# Mutating a minibinder against a cupin type-2 domain-containing protein

Target sequence: MQQLPTFPTISPDDGVERTVLSEAPELMVVSFRFKTGAEGKLHSHPHVQSTYVASGSFRFYRDGEAYDLQKGDSLVVPGHIEHGCLCLEEGELIDCFTPRRDDFL

Starting binder: SVAYLMLSEEEKKEVLAKRLLRLYKNDPEWARRQFKNLVERAAKEGGVDPKEAEKEFQKFFKRLEKNPSEKVLVDFANLLKRLSDPFLKSFIGN

No experiment stands behind the structures or binding outcomes here; all are computed predictions.

## W30F and Q58E

The binder's W30 hydrogen-bonds to target E39 and rests against L42, Y61, G84 and C85, while binder Q58 has no lasting target contact. With W30F and Q58E, predicted binding gets much better, making this the best design so far.

F30 nestles against target E39, Y61, C85 and L86, and E58 stays off the interface. The smaller ring may fit better, though the two mutations aren't tested separately.

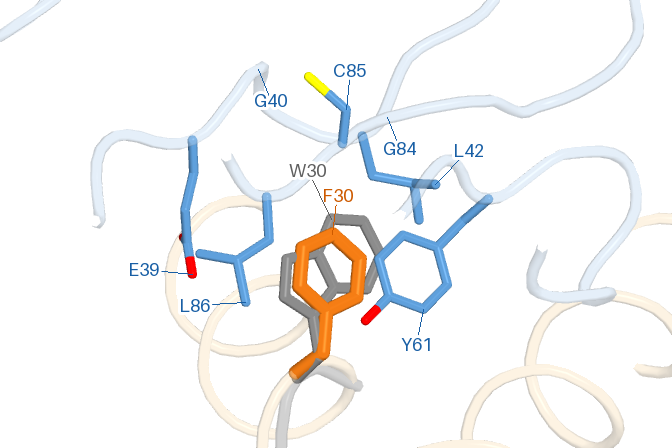
W30F near target E39, L42, Y61 and C85, with the old side chain gray, the new one orange and target residues blue. Each close-up shows one of several predicted models, with close polar atoms joined by dashes; the text counts only contacts that most of the models share.

## R19Y and L23F

On binder helix 2, R19 forms salt bridges with target D63 and E82, and L23 touches target L42 and Y61. Think of this pair as a major downgrade to predicted binding.

No reliable bound structure emerges. Tyrosine cannot replace arginine's charge, and phenylalanine may crowd leucine's site; either could be responsible.

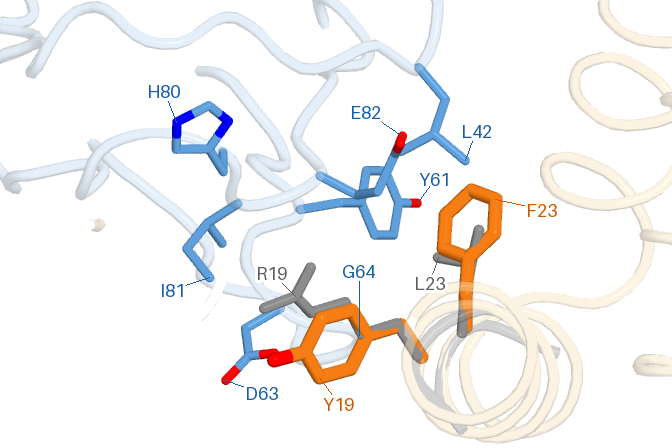
R19Y and L23F near target L42, Y61, D63 and E82.

## Y4E

Y4, on the binder's first helix, leans against target H80. Y4E: a far worse binder in the prediction.

The variant cannot be placed with confidence. Glutamate probably gives up a useful ring contact while adding an unwelcome charge.

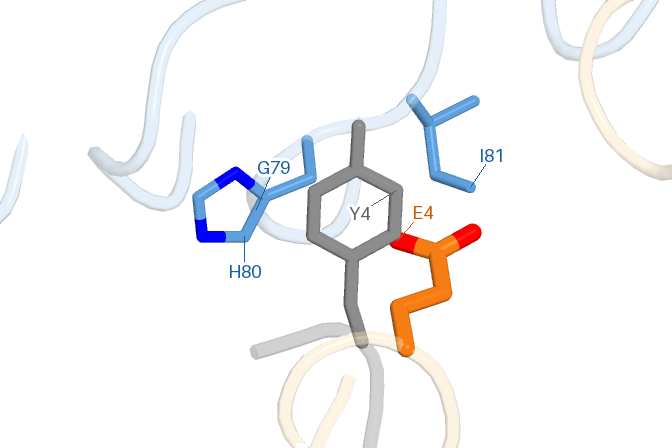
Y4E beside target G79, H80 and I81.

## R19K and N37A

Besides its salt bridges, binder R19 hydrogen-bonds to the backbone of target H80. Binder N37 touches target K41. The R19K and N37A variant is predicted to bind much less strongly than the best design so far.

Its placement is uncertain. Lysine keeps the charge but may not reach several partners as arginine's broad tip does, and N37A could also contribute.

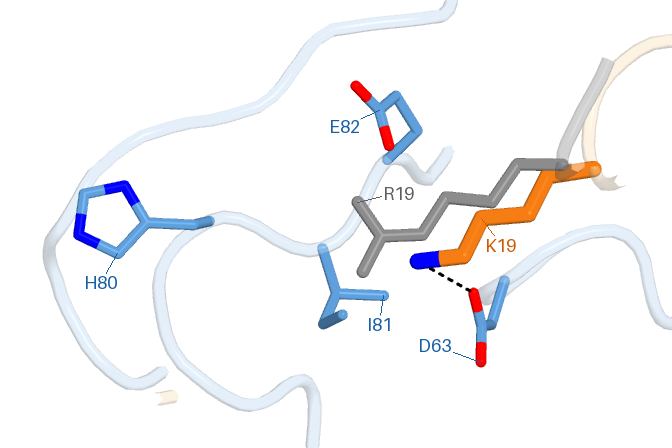
R19K among target D63, H80, I81 and E82.

## V2L and P86E

Neither V2 in binder helix 1 nor P86 in helix 6 consistently touches the target. Here's what V2L and P86E do: they lower predicted affinity.

The new residues also stay off the interface, while binder L5 and F91 gain target contacts. The contacts don't explain the decline.

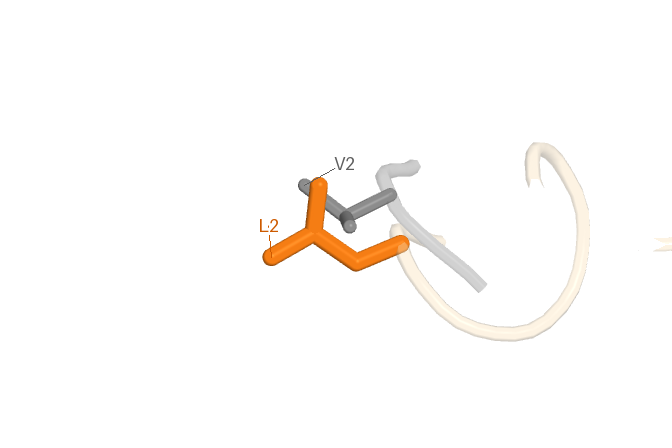
V2L, with no target residue near enough to draw.

## N26T

Binder N26, at the end of helix 2, hydrogen-bonds to target E65 and the backbone of G64. When it comes to N26T, modelled binding gets better, and the mutation is carried forward.

T26 keeps only the G64 bond, binder L23 gains contact with that glycine, and binder R22 loses its salt bridge to target E65. Perhaps snugger packing outweighs the lost polar contacts.

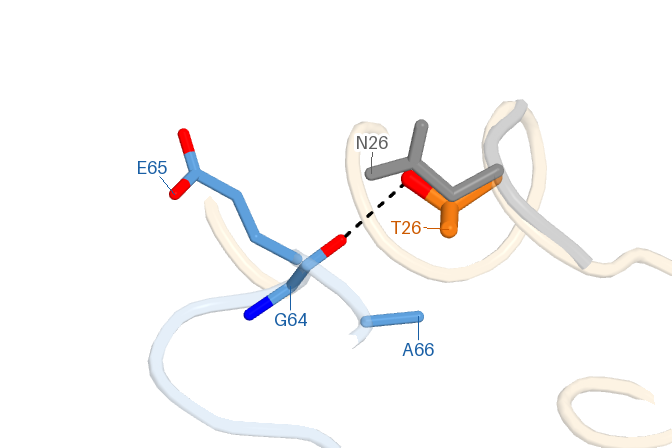
N26T beside target G64, E65 and A66.

## E65K

The binder's own E65, in helix 4, has no regular partner on the target. Think of E65K as roughly neutral for predicted binding; it isn't kept.

K65 finds no partner either, which probably explains why reversing the charge matters so little.

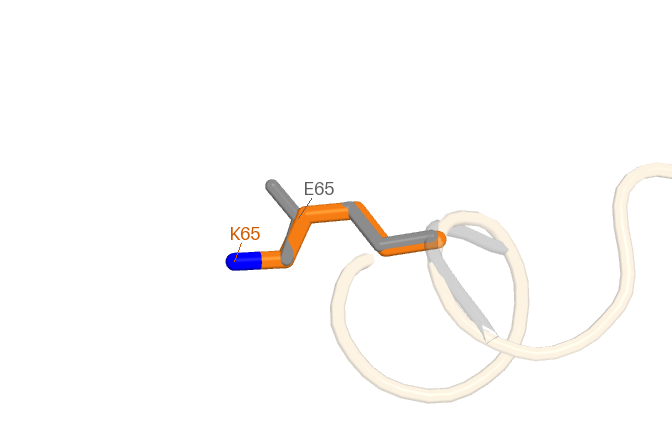
Binder E65K, with no target residue within drawing range.

## D27E and F30R

D27, in a binder loop, touches and hydrogen-bonds to target Y61. Binder F30 lies against target E39, Y61 and C85. D27E with F30R: a much weaker predicted binder.

There is no dependable bound structure. A longer acid may misplace the hydrogen bond, while arginine brings charge into a site that seems to prefer a ring.

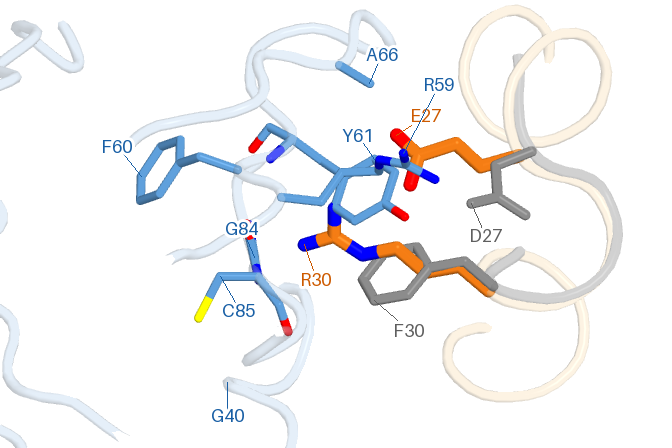
F30R and D27E, overlaid on the earlier design's pose, near target R59, Y61 and C85.

## L16Y and F30I

Binder L16, in helix 2, touches target E82, and binder F30 covers the target's Y61 and C85. With L16Y and F30I, the variant is expected to bind far less strongly than the best design so far.

Its position on the target is unresolved. Branched isoleucine may substitute poorly for a flat ring, or tyrosine may be too bulky at 16.

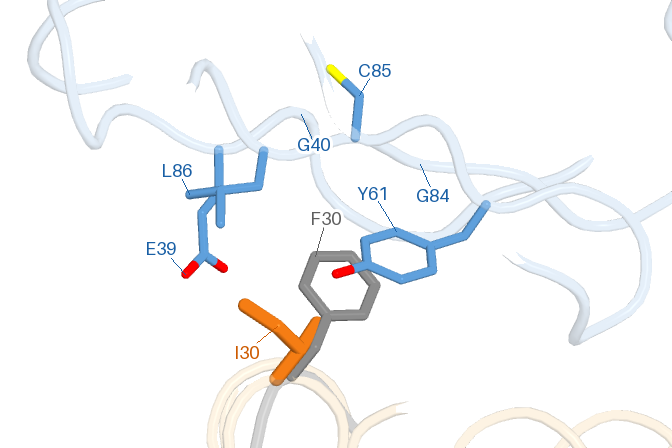
F30I near target E39, Y61, C85 and L86.

## Y4S and D27I

Binder Y4 meets target H80, and binder D27 hydrogen-bonds to target Y61. Here's what Y4S and D27I do: they sharply lower computed affinity.

No convincing complex forms in the model. Serine lacks the ring and isoleucine's side chain cannot hydrogen-bond, so both contacts are plausibly lost.

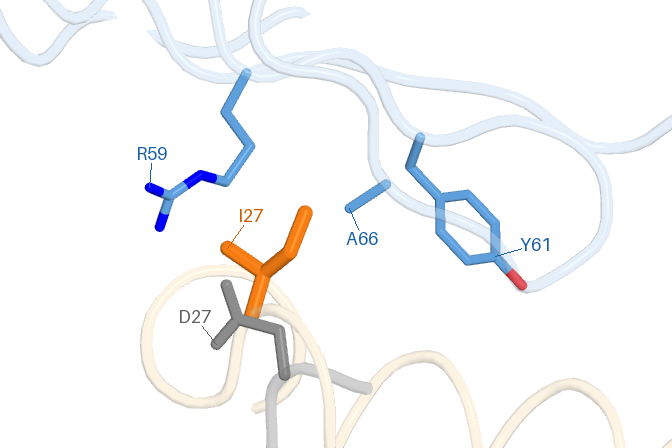
D27I beside target R59, Y61 and A66.

## F30L

Binder F30, which contacts target E39, Y61 and C85, now changes alone. With F30L, predicted binding gets much worse.

The variant has no trustworthy placement. Since leucine is also hydrophobic, this site likely needs the breadth and flatness of an aromatic ring.

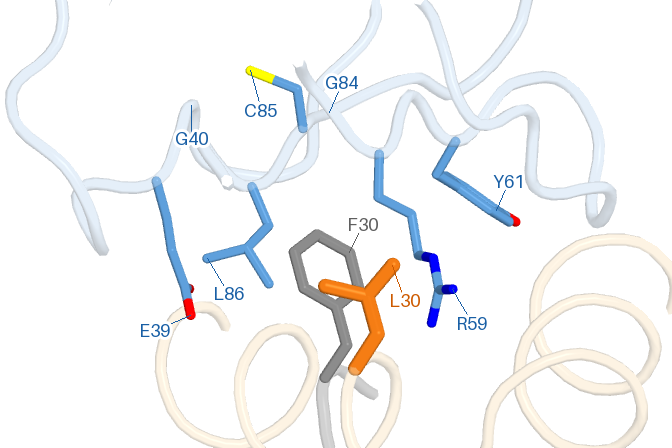
F30L near target E39, Y61, C85 and L86.

## Y4S

Binder Y4, the partner of target H80, becomes serine with no accompanying mutation. Think of Y4S as a downgrade to modelled binding.

S4 makes no lasting contact, and binder R19 loses touch with target I81. The ring seems to help secure this edge. The steeper drop with Y4S and D27I together suggests that D27I does harm of its own.

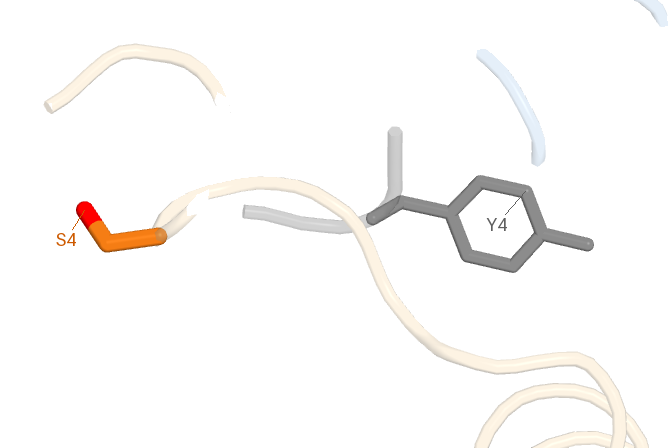
Y4S, with the old binder overlaid on the new pose and no target residue close enough to draw.

## N37S

N37, on binder helix 3, rests against target K41. N37S: essentially no change in predicted binding, so asparagine stays.

S37 only grazes K41, while binder R41 now presses against that lysine despite their like charges. The original contact appears to contribute little.

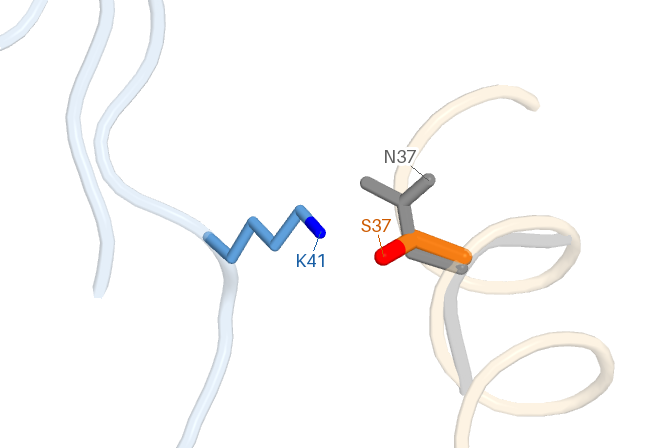
N37S beside target K41.

## L38Y and E58Q

L38, on binder helix 3, just brushes target L42, and binder E58 sits off the interface. The L38Y and E58Q variant is predicted to bind more strongly than the best design so far, and takes its place.

Y38 settles against L42, while the restored Q58 has no steady partner. Fuller coverage of that hydrophobic side chain is a plausible reason, although neither mutation is isolated.

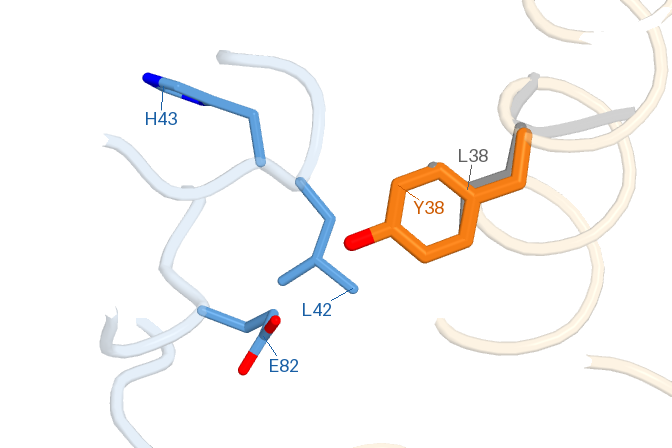
L38Y near target L42, H43 and E82.

## L23G

Binder L23 fits against target L42, Y61 and G64. Here's what L23G does: it greatly reduces predicted affinity.

The bound arrangement becomes uncertain. Glycine likely leaves a gap in the hydrophobic contact and may loosen helix 2.

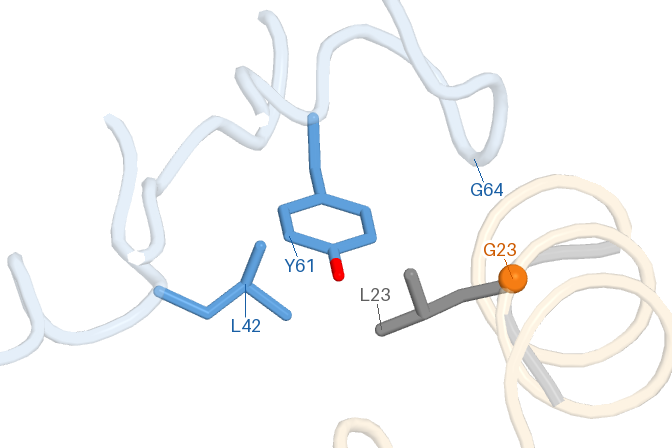
L23G, overlaid on the earlier design's pose, near target L42, Y61 and G64.

## T26N and F30W

Binder T26 bonds to the target's G64 backbone and touches its E65, while binder F30 meets target E39, Y61 and C85. When both return to their starting residues, computed binding gets worse.

N26 regains its bond to E65. W30 reaches target L42, and binder L23 loses its contact there, perhaps crowded out by the larger ring. Asparagine has already fared worse than threonine, so tryptophan's share is unclear.

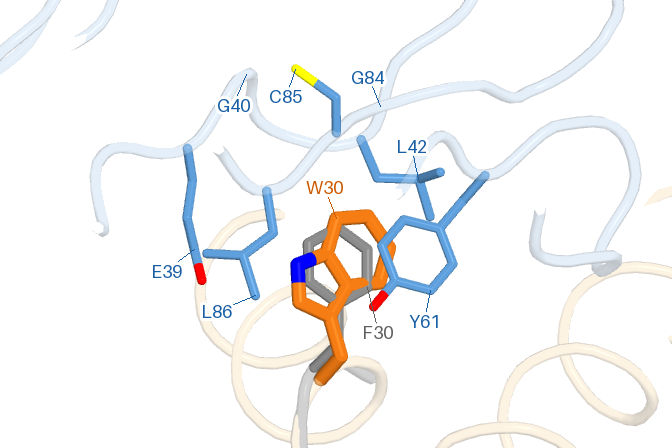
F30W among target E39, L42, Y61, G84 and C85.

## L16R and T26P

Binder L16 touches target E82, and binder T26 holds the backbone of target G64. Think of L16R with T26P as a large downgrade to expected binding.

R16 gains a salt bridge to E82, but binder R19 loses its links to target H80, I81 and E82. P26 makes no stable contact. The arginines may compete, and proline may distort the helix end.

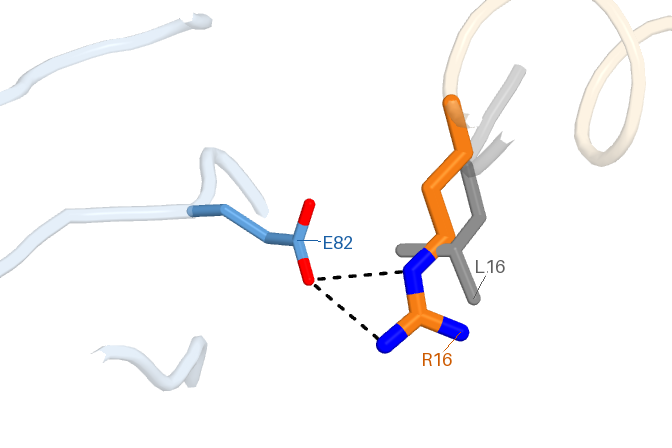
L16R beside target E82.

## Q34F and Y38F

Binder Q34 hydrogen-bonds to target E39 and the L42 backbone, and both it and binder Y38 lie against L42. Q34F with Y38F: a far poorer binder, by prediction.

No reliable pose is found. Losing glutamine's hydrogen bonds is a likely cause, though removing the tyrosine hydroxyl could matter too.

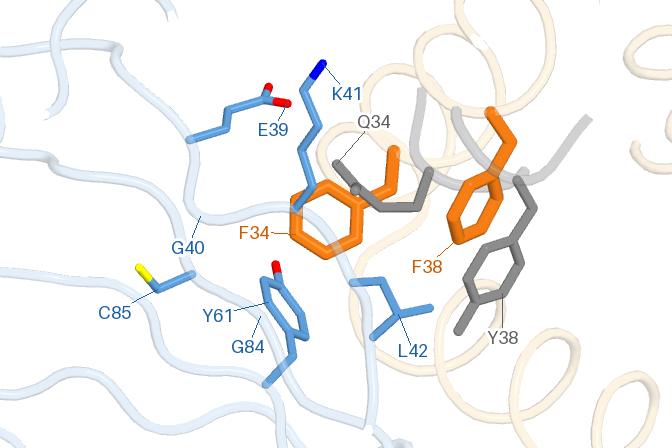
Q34F and Y38F near target E39, K41, L42 and Y61.

## F30M and N37D

Binder F30 sits against target E39, Y61 and C85, and binder N37 against target K41. The F30M and N37D variant is modelled to bind much more weakly than the best design so far.

Its placement is too doubtful to read contacts from. Flexible methionine may be another poor stand-in for a ring, but N37D's effect cannot be separated out.

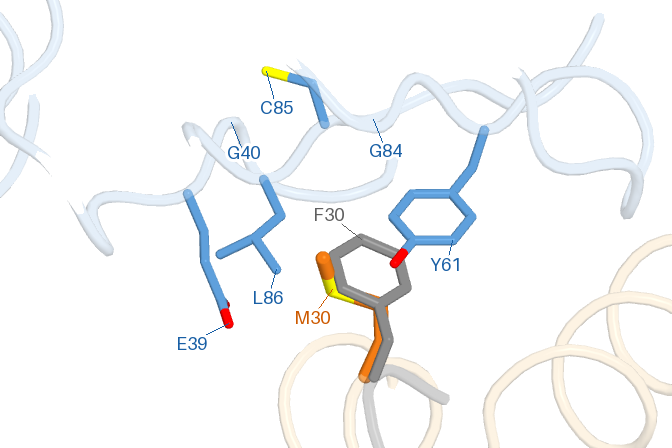
F30M near target E39, Y61, C85 and L86.

## The final design

The best design overall is the L38Y and E58Q variant. It differs from the start by N26T, W30F and L38Y, and is predicted to bind far better, with a confidently modelled interface.

Final sequence: SVAYLMLSEEEKKEVLAKRLLRLYKTDPEFARRQFKNYVERAAKEGGVDPKEAEKEFQKFFKRLEKNPSEKVLVDFANLLKRLSDPFLKSFIGN

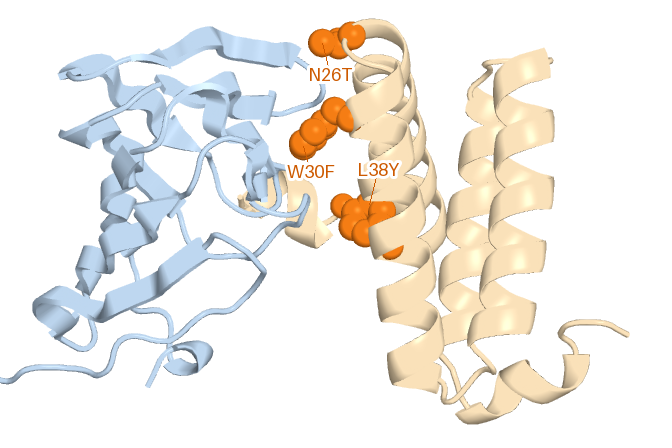
The final complex, with the target pale blue, the binder pale orange, and N26T, W30F and L38Y as orange spheres.

## What this target wants

The predictions favor close packing around target L42 and Y61, supplied by binder helices 2 and 3. Single mutations support leucine at 23 and phenylalanine at 30, while tyrosine at 38 has support from a paired change. At the edges, they favor threonine at 26 by target G64 and tyrosine at 4 against target H80.

The favored designs also keep a set of polar contacts: binder R19 with target D63 and E82, binder D27 with target Y61, and binder Q34 with target E39 and the L42 backbone. These positions change only in pairs, so their individual importance is inferred.

The predictions argue against nonaromatic residues at 30, glycine at 23, trading away the ring at 4, and disturbing those polar contacts. Serine at 37 and lysine at binder position 65 are tolerated but bring no predicted gain.